The target is a SCO family protein from Myxococcota, and the sequence used here may represent a single domain of it. The binder is a nanobody (VHH) of 114 residues, numbered sequentially along its chain rather than by an antibody scheme.

Target sequence: MSQSESVGAATAPDEDAFARARMPPPEERGNWLRRLFVRYPWHLSAVVGILCITWYGLRNRHIPEPPEVMFQVPAFSLVDQDGAVFSAETMQGDVWIASFFFTSCPSICPRITKAMMELQAKLDEADVPVRLVSFSVDPENDTPEVLKRYANTAGADEQRWRFVTGPRAEMESLVVGGFKTAMDPKEREGSVGMFDIAHTTKLVLIDRDGGVRGYYNTDPEGLDEVFHRSQHVLRAR

Starting nanobody: QVQLQESGGGLVQAGGSLRLSCAASGSDVIFLGMGWYRQAPGKQREFVAISLPTGTTYAGSVKGRFTISRDNAKNTVYLQMNSLEPEDTAVYYCNVAEGKSDYWGQGTQVTVSA

The two are predicted to dock like this:
Amino acid sequence: MSQSESVGAATAPDEDAFARARMPPPEERGNWLRRLFVRYPWHLSAVVGILCITWYGLRNRHIPEPPEVMFQVPAFSLVDQDGAVFSAETMQGDVWIASFFFTSCPSICPRITKAMMELQAKLDEADVPVRLVSFSVDPENDTPEVLKRYANTAGADEQRWRFVTGPRAEMESLVVGGFKTAMDPKEREGSVGMFDIAHTTKLVLIDRDGGVRGYYNTDPEGLDEVFHRSQHVLRAR
Amino acid sequence: QVQLQESGGGLVQAGGSLRLSCAASGSDVIFLGMGWYRQAPGKQREFVAISLPTGTTYAGSVKGRFTISRDNAKNTVYLQMNSLEPEDTAVYYCNVAEGKSDYWGQGTQVTVSA
Repeated sequence: MSQSESVGAATAPDEDAFARARMPPPEERGNWLRRLFVRYPWHLSAVVGILCITWYGLRNRHIPEPPEVMFQVPAFSLVDQDGAVFSAETMQGDVWIASFFFTSCPSICPRITKAMMELQAKLDEADVPVRLVSFSVDPENDTPEVLKRYANTAGADEQRWRFVTGPRAEMESLVVGGFKTAMDPKEREGSVGMFDIAHTTKLVLIDRDGGVRGYYNTDPEGLDEVFHRSQHVLRAR
Repeated sequence: QVQLQESGGGLVQAGGSLRLSCAASGSDVIFLGMGWYRQAPGKQREFVAISLPTGTTYAGSVKGRFTISRDNAKNTVYLQMNSLEPEDTAVYYCNVAEGKSDYWGQGTQVTVSA
């Protein structure tokens, strides 16, 4: 009789108890699956049912489509905080989020900058290749040198986050004509000043082709939304 | 291949003037940006001025003293430097930018003596 890993019965003589308690043969070991089905049929059915429902729900989850393109950012030529040319071509192929600010702004712009810092941290942690751009709406005072110091104070990653200035007329044309105000479009139809845009706390999501995909608030809910929507736009090609 | 040739550097006394020139050769394109950078000993290269199609931008430290201009027919950018200070002492580099590419000159030394 081949020795097995069986365990003996308590009431029988040692030899019989040992023989009865010994580990079942390999063939019986395979049968434990069948015994589970017989012993716990309704529990296993419930588990399988829950798994099927969960799998069906996950399989049928609809990944939200990216926001629709609202309009195109026009061609422009400006400079970044290093004095390098910053144009629509600079951002070609990148998904990016724009903000509007100026360095001498006492209250609203610190909140916008803080929101962009938080967004940078979220993008860095998740390794999401979305870029950040902050346009100065006071470009005559916000020289590249001033913006460089501002960027350093904000802890900006220069690979991810650029600060942009340039000729006032070009900046005004881009900000007013290109990015259009979204605070109250009906009441501001046909007229958008740079200070009106600078007083908005909204961020702008732009796709790889320069398509504006939406405007987002700088509160925690808005930052979470733009963070996820930017990833949807990344996947949209 | 685009090549840049700077000229006009030299030694000048404080309060004096110099005019830098940079000619781009080997290209028929009109550049989006033509400008100047400088690097003082032991410092990082810094922006000085740039000419864009719609206007000019200056570093705060040179605004009002330096004037940039360009001649698109010659693909040449100029930097008129007035009221020079010893802090303006640096190697001045020409930079021109088109679309996806930018090009750098070899640099020209500007030295402003007290």

The site centers on target strands that carry Ser77, Leu78, Val79, Gly83, Ala84 and Val85. Around them lie loop residues, including Gly166 and Pro167, and helical residues, including Pro144 and Glu170.

In the starting design, the binder's CDR2 residues Ile50, Leu52 and Thr57 gather around target Val79, while its Thr54 reaches Glu170 and its CDR3 residue Ala97 rests on Val85. The framework also takes part. Binder Tyr37 hydrogen bonds to the backbone of Gly83 and Ala84, Phe47 lies against Gly83 and Pro144, and Lys63 hydrogen bonds to the backbone of Glu140.

All structures and outcomes described here are computed predictions, and none has been tested by experiment. Each mutant is built from and compared with the best design so far, called the reference, which is initially the starting nanobody.

## Mutant 1: T57V+D102S

T57V+D102S is predicted to be neutral. In CDR2, Thr57 contacts target Val79 and Pro144. Valine has a similar shape with a methyl in place of the hydroxyl, and it keeps both contacts while adding Gly166 and Pro167. Position 102 in CDR3 has no lasting contact with the target as either residue.

Elsewhere, binder Lys100 gains a salt bridge to target Asp94, but the hydrogen bonds from binder Tyr37 to Ala84 and from binder Thr54 to Glu170 disappear. The gains and losses may cancel, and the reference is unchanged.

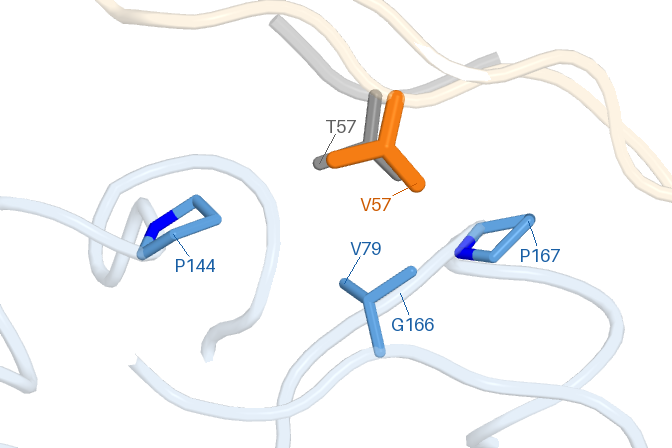
T57V, with the old side chain in gray, the new one in orange, and target Val79, Pro144, Gly166 and Pro167 in blue. Dashes in these pictures mark polar contacts in a single prediction; some don't hold up in repeat predictions, and the text doesn't count them.

## Mutant 2: T54N+G99A

The pair T54N+G99A is expected to hurt. Thr54 in CDR2 sits against target Glu170 and hydrogen bonds to it, whereas Gly99 in CDR3 only grazes Glu89. The mutant cannot be placed reliably on the target, so its contacts are unknown. Asparagine may present its hydrogen bond donor at an unsuitable angle, or alanine may restrict a loop that needs glycine's flexibility. Neither edit is kept.

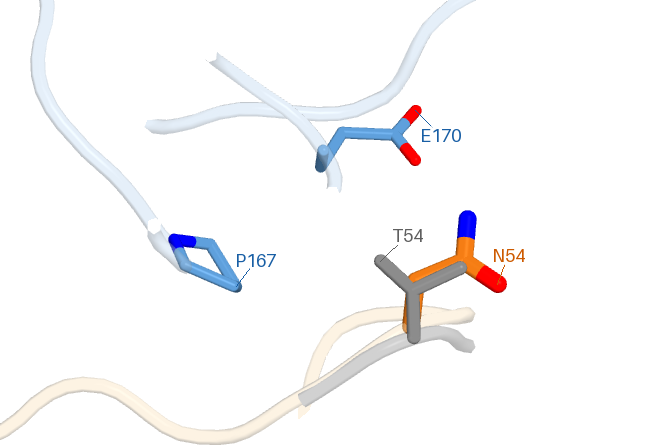
T54N overlaid on the reference pose, near target Pro167 and Glu170.

## Mutant 3: A97F

On its own, A97F is predicted to be deleterious. The methyl group of Ala97 in CDR3 meets target Val85, and with phenylalanine in its place no dependable binding pose emerges. Both side chains are nonpolar, so size is a plausible cause: where a methyl already reaches the target, a ring may not fit. Ala97 stays.

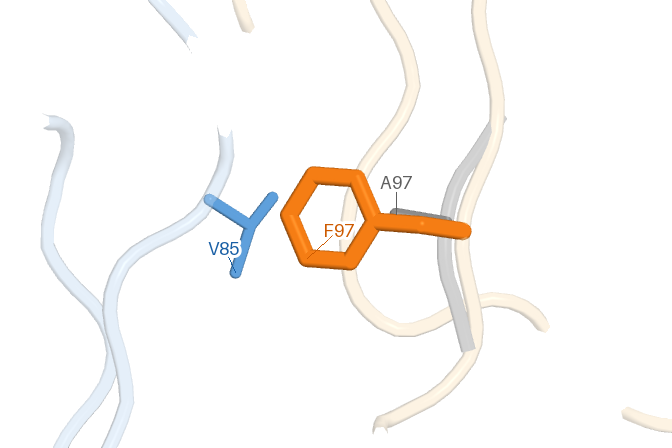
A97F superimposed on the reference pose, beside target Val85.

## Mutant 4: G55E+A97Y

Combining G55E+A97Y is expected to hurt, and the mutant's position on the target is uncertain. Tyrosine puts another large ring where Ala97 meets target Val85. Gly55 in CDR2 only brushes target Pro167, but a glutamate there would add negative charge to a loop that faces Glu170. Crowding at position 97 would agree with A97F, although either edit could be responsible. The reference stands.

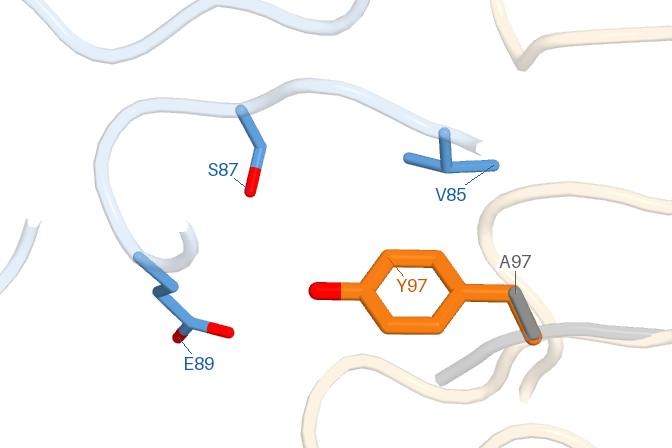
A97Y modelled on the reference pose, with target Val85, Ser87 and Glu89.

## Mutant 5: L52E+T57S

The prediction for L52E+T57S is deleterious. Binder Leu52 lies on a nonpolar patch formed by target Leu78, Val79 and Pro167, and binder Thr57 covers Val79 and Pro144 next to it. No trustworthy complex is obtained for the mutant. Burying a carboxylate on such a patch is generally costly, and serine lacks the methyl that threonine offers for packing, so both edits may contribute. Both are discarded.

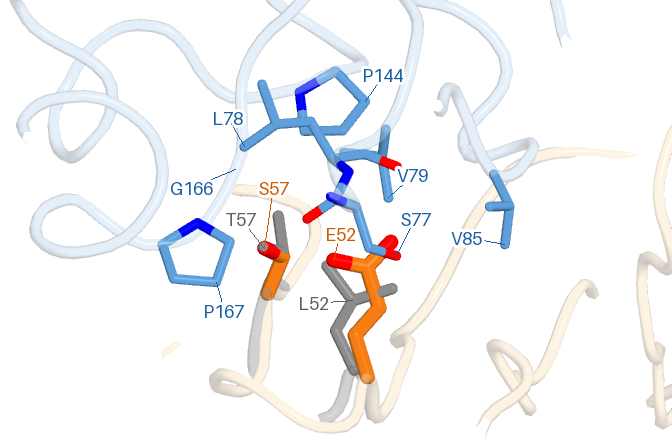
L52E+T57S overlaid on the reference pose, with target residues including Leu78, Val79, Pro144 and Pro167.

## Mutant 6: L52F+T57Y

L52F+T57Y is expected to hurt. The same two CDR2 positions that flank target Val79 now carry aromatic rings, and the way the mutant docks is unresolved. Rings offer ample nonpolar surface, but they are larger and flatter than the branched side chains they replace and may fit poorly between Val79 and the two target prolines. The reference keeps Leu52 and Thr57.

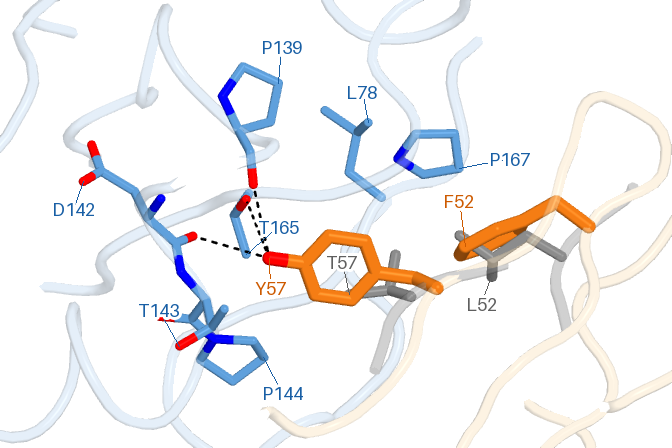
L52F+T57Y with nearby target residues, including Leu78, Thr143, Pro144 and Pro167.

## Mutant 7: P53L+A97D

Together, P53L+A97D are predicted to be deleterious. Pro53 in CDR2 makes only glancing contact with target Ser77, while Ala97 rests on Val85. The mutant yields no reliable pose. Aspartate would press a charge against a nonpolar side chain, and removing proline could alter the shape of CDR2. This mutant cannot separate those effects, and it is set aside.

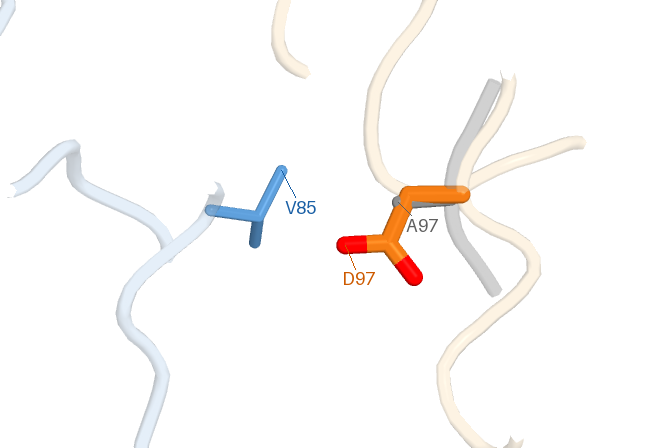
A97D superimposed on the reference pose, next to target Val85.

## Mutant 8: L52W

The single edit L52W is expected to hurt. Tryptophan replaces the leucine that contacts target Leu78, Val79 and Pro167, and no convincing arrangement of the complex results. Because nothing else changes, this mutant shows that position 52 itself is sensitive. Taken with the earlier mutants, it suggests that the patch selects for size and shape as well as hydrophobicity. Leu52 is retained.

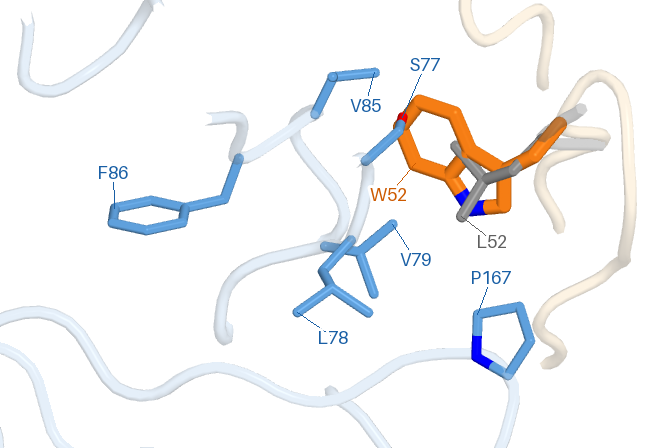
L52W modelled on the reference pose, among target residues including Leu78, Val79, Phe86 and Pro167.

## Mutant 9: P53L+T54R

P53L+T54R is predicted to be strongly beneficial. Binder Arg54 still lies against target Glu170, but it forms a salt bridge where threonine made a hydrogen bond. Its long, positively charged side chain is a natural partner for a carboxylate. Binder Leu53, like the proline before it, only grazes Ser77, and the backbone of Leu32 in CDR1 gains a hydrogen bond to that serine.

The salt bridge is the most evident explanation, but replacing proline may also let the loops settle differently, and the credit belongs to the pair. The result also suggests that A97D was the liability in mutant 7. Both edits enter the new reference.

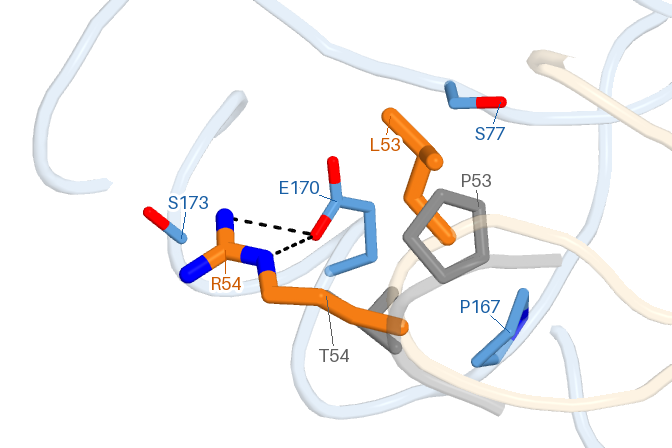
P53L+T54R with target Ser77, Pro167, Glu170 and Ser173.

## Mutant 10: D102S

Tested alone, D102S is expected to help. Neither aspartate nor serine at this CDR3 position makes persistent contact with the target, so the contacts do not explain the gain. Removing a negative charge might suit a site with several acidic residues, but that is conjecture. The same edit was part of neutral mutant 1, so any effect appears to depend on the accompanying residues. Ser102 is carried into the reference.

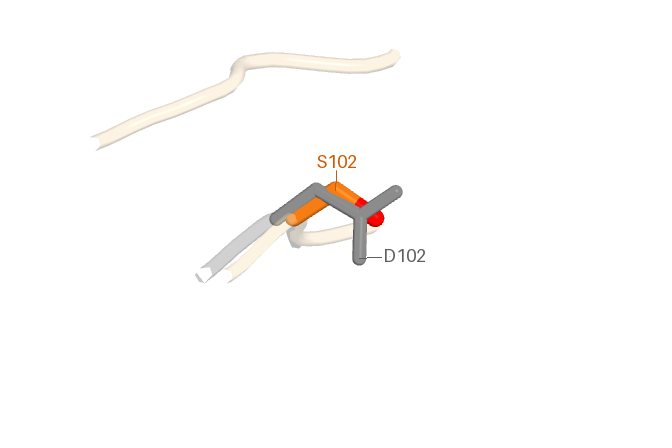
D102S, with no target residue close enough to be drawn.

## Mutant 11: L52H+K100R

L52H+K100R is predicted to be severely deleterious. In the current reference, binder Leu52 touches target Ser77 as well as Leu78, Val79 and Pro167, and Lys100 in CDR3 hydrogen bonds to the backbone of Gln92. The mutant has no well-defined pose. Histidine brings a polar ring to a mostly nonpolar patch, making it the likelier cause in view of the other edits at position 52. Arginine preserves the charge at position 100 but changes the geometry, and cannot be cleared. Neither edit is adopted.

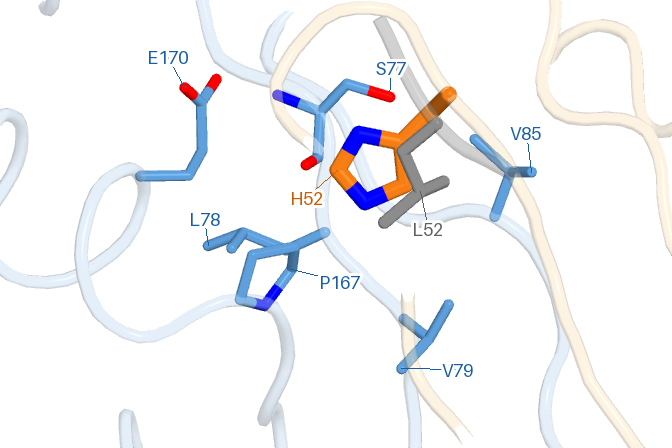
L52H overlaid on the reference pose, with target residues including Ser77, Leu78, Val79 and Pro167.

## Mutant 12: R54L

R54L is expected to hurt greatly. In the reference, binder Arg54 lies along target Glu170, forms a salt bridge with it and now also hydrogen bonds to Ser173. Leucine can make neither polar interaction, and the mutant cannot be positioned with confidence. This single edit isolates the importance of Arg54 in this background and supports the inference that its charged tip matters. Arginine remains.

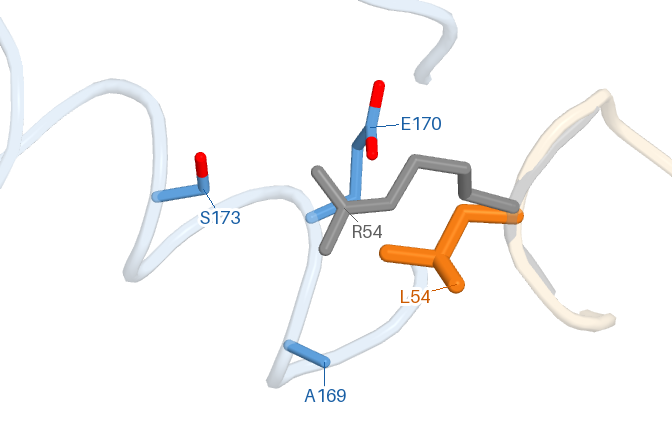
R54L superimposed on the reference pose, near target Ala169, Glu170 and Ser173.

## Mutant 13: V29S+T57V

The combination V29S+T57V is predicted to be beneficial. Position 29 in CDR1 stays out of regular contact with the target before and after the edit. As in mutant 1, binder Val57 keeps threonine's contacts with target Val79 and Pro144 and extends them to Gly166 and Pro167.

A fully nonpolar side chain plausibly suits this proline-lined surface, and this time no hydrogen bonds are lost elsewhere. However, T57V is never tested alone and its earlier pairing was neutral, so Ser29 may contribute indirectly. This mutant becomes the reference.

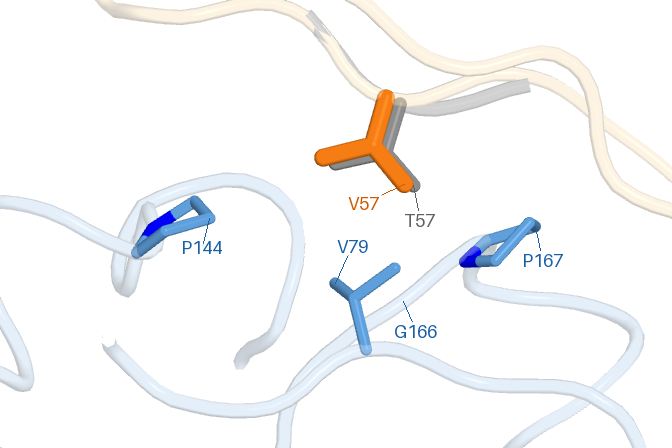
T57V against target Val79, Pro144, Gly166 and Pro167.

## Mutant 14: G55Y+A59R

G55Y+A59R is expected to hurt substantially. In CDR2, Gly55 only brushes target Pro167, whereas Tyr55 lies against it and hydrogen bonds to the backbone of Ser77. Binder Arg59, like alanine, makes only marginal contact with Glu145 and forms no salt bridge.

The rest of the interface shifts. Binder Tyr37 gains contact with Asp82 and backbone hydrogen bonds to Asp82 and Ala84, but no longer rests on Gly83. Binder Ile50 loses Val79, and the hydrogen bond from binder Leu32 to Ser77 is gone. The bulkier side chains may displace the nanobody, trading central packing for less useful contacts. The reference is unchanged.

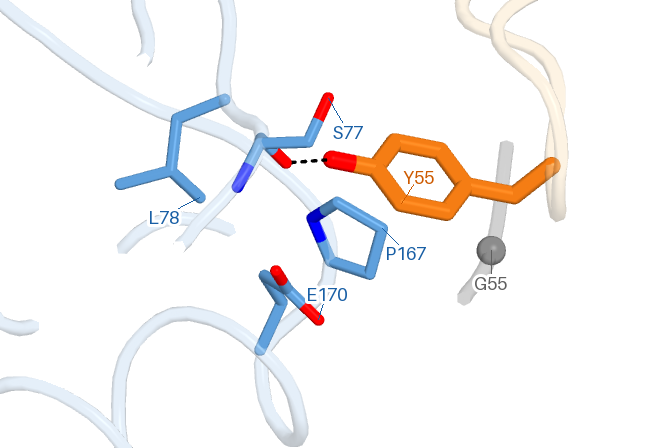
G55Y with target Ser77, Leu78, Pro167 and Glu170.

## The final design

The best design is mutant 13, which carries V29S+P53L+T54R+T57V+D102S. It is predicted to be a large improvement on the starting nanobody, and its interface is modelled with confidence.

Final nanobody: QVQLQESGGGLVQAGGSLRLSCAASGSDSIFLGMGWYRQAPGKQREFVAISLLRGTVYAGSVKGRFTISRDNAKNTVYLQMNSLEPEDTAVYYCNVAEGKSSYWGQGTQVTVSA

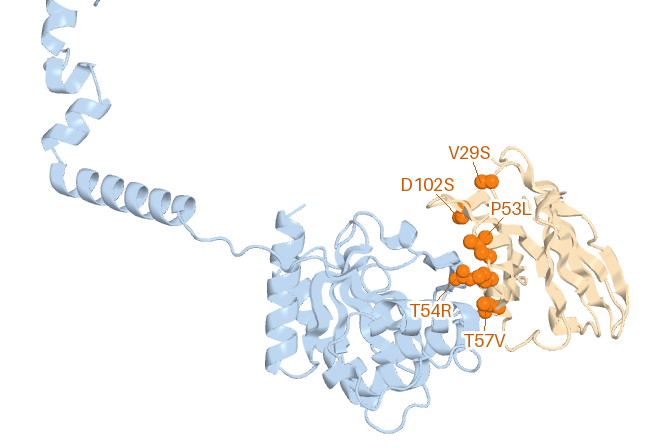
The final complex, with the target in pale blue, the binder in pale orange, and side chains that differ from the start as orange spheres.

## What the target wants from a binder

The predictions favor compact, branched, nonpolar side chains around target Val79. Binder Ile50, Leu52 and Val57 fill this role, with the latter two also covering Leu78, Pro144, Gly166 and Pro167 between them. Beside this core, they favor a long, positively charged side chain at binder position 54 to pair with Glu170, and a small nonpolar one at position 97 against Val85.

Supporting contacts in the final model come from binder Tyr37 and Phe47 at Gly83, Leu32 at Ser77 and Val85, Leu53 at Ser77, and Lys100 at Glu89, Thr90 and Gln92. The individual value of these contacts is untested. Serines at binder positions 29 and 102 accompany predicted gains without steadily touching the target.

The predictions argue against rings or negative charge at binder positions 52 and 97, and against a purely nonpolar replacement for Arg54, with the clearest evidence coming from the single edits L52W, A97F and R54L. Enlarging positions 55 and 59 together is also disfavored, probably because the new contacts come at the expense of the fit around Val79 and Ser77.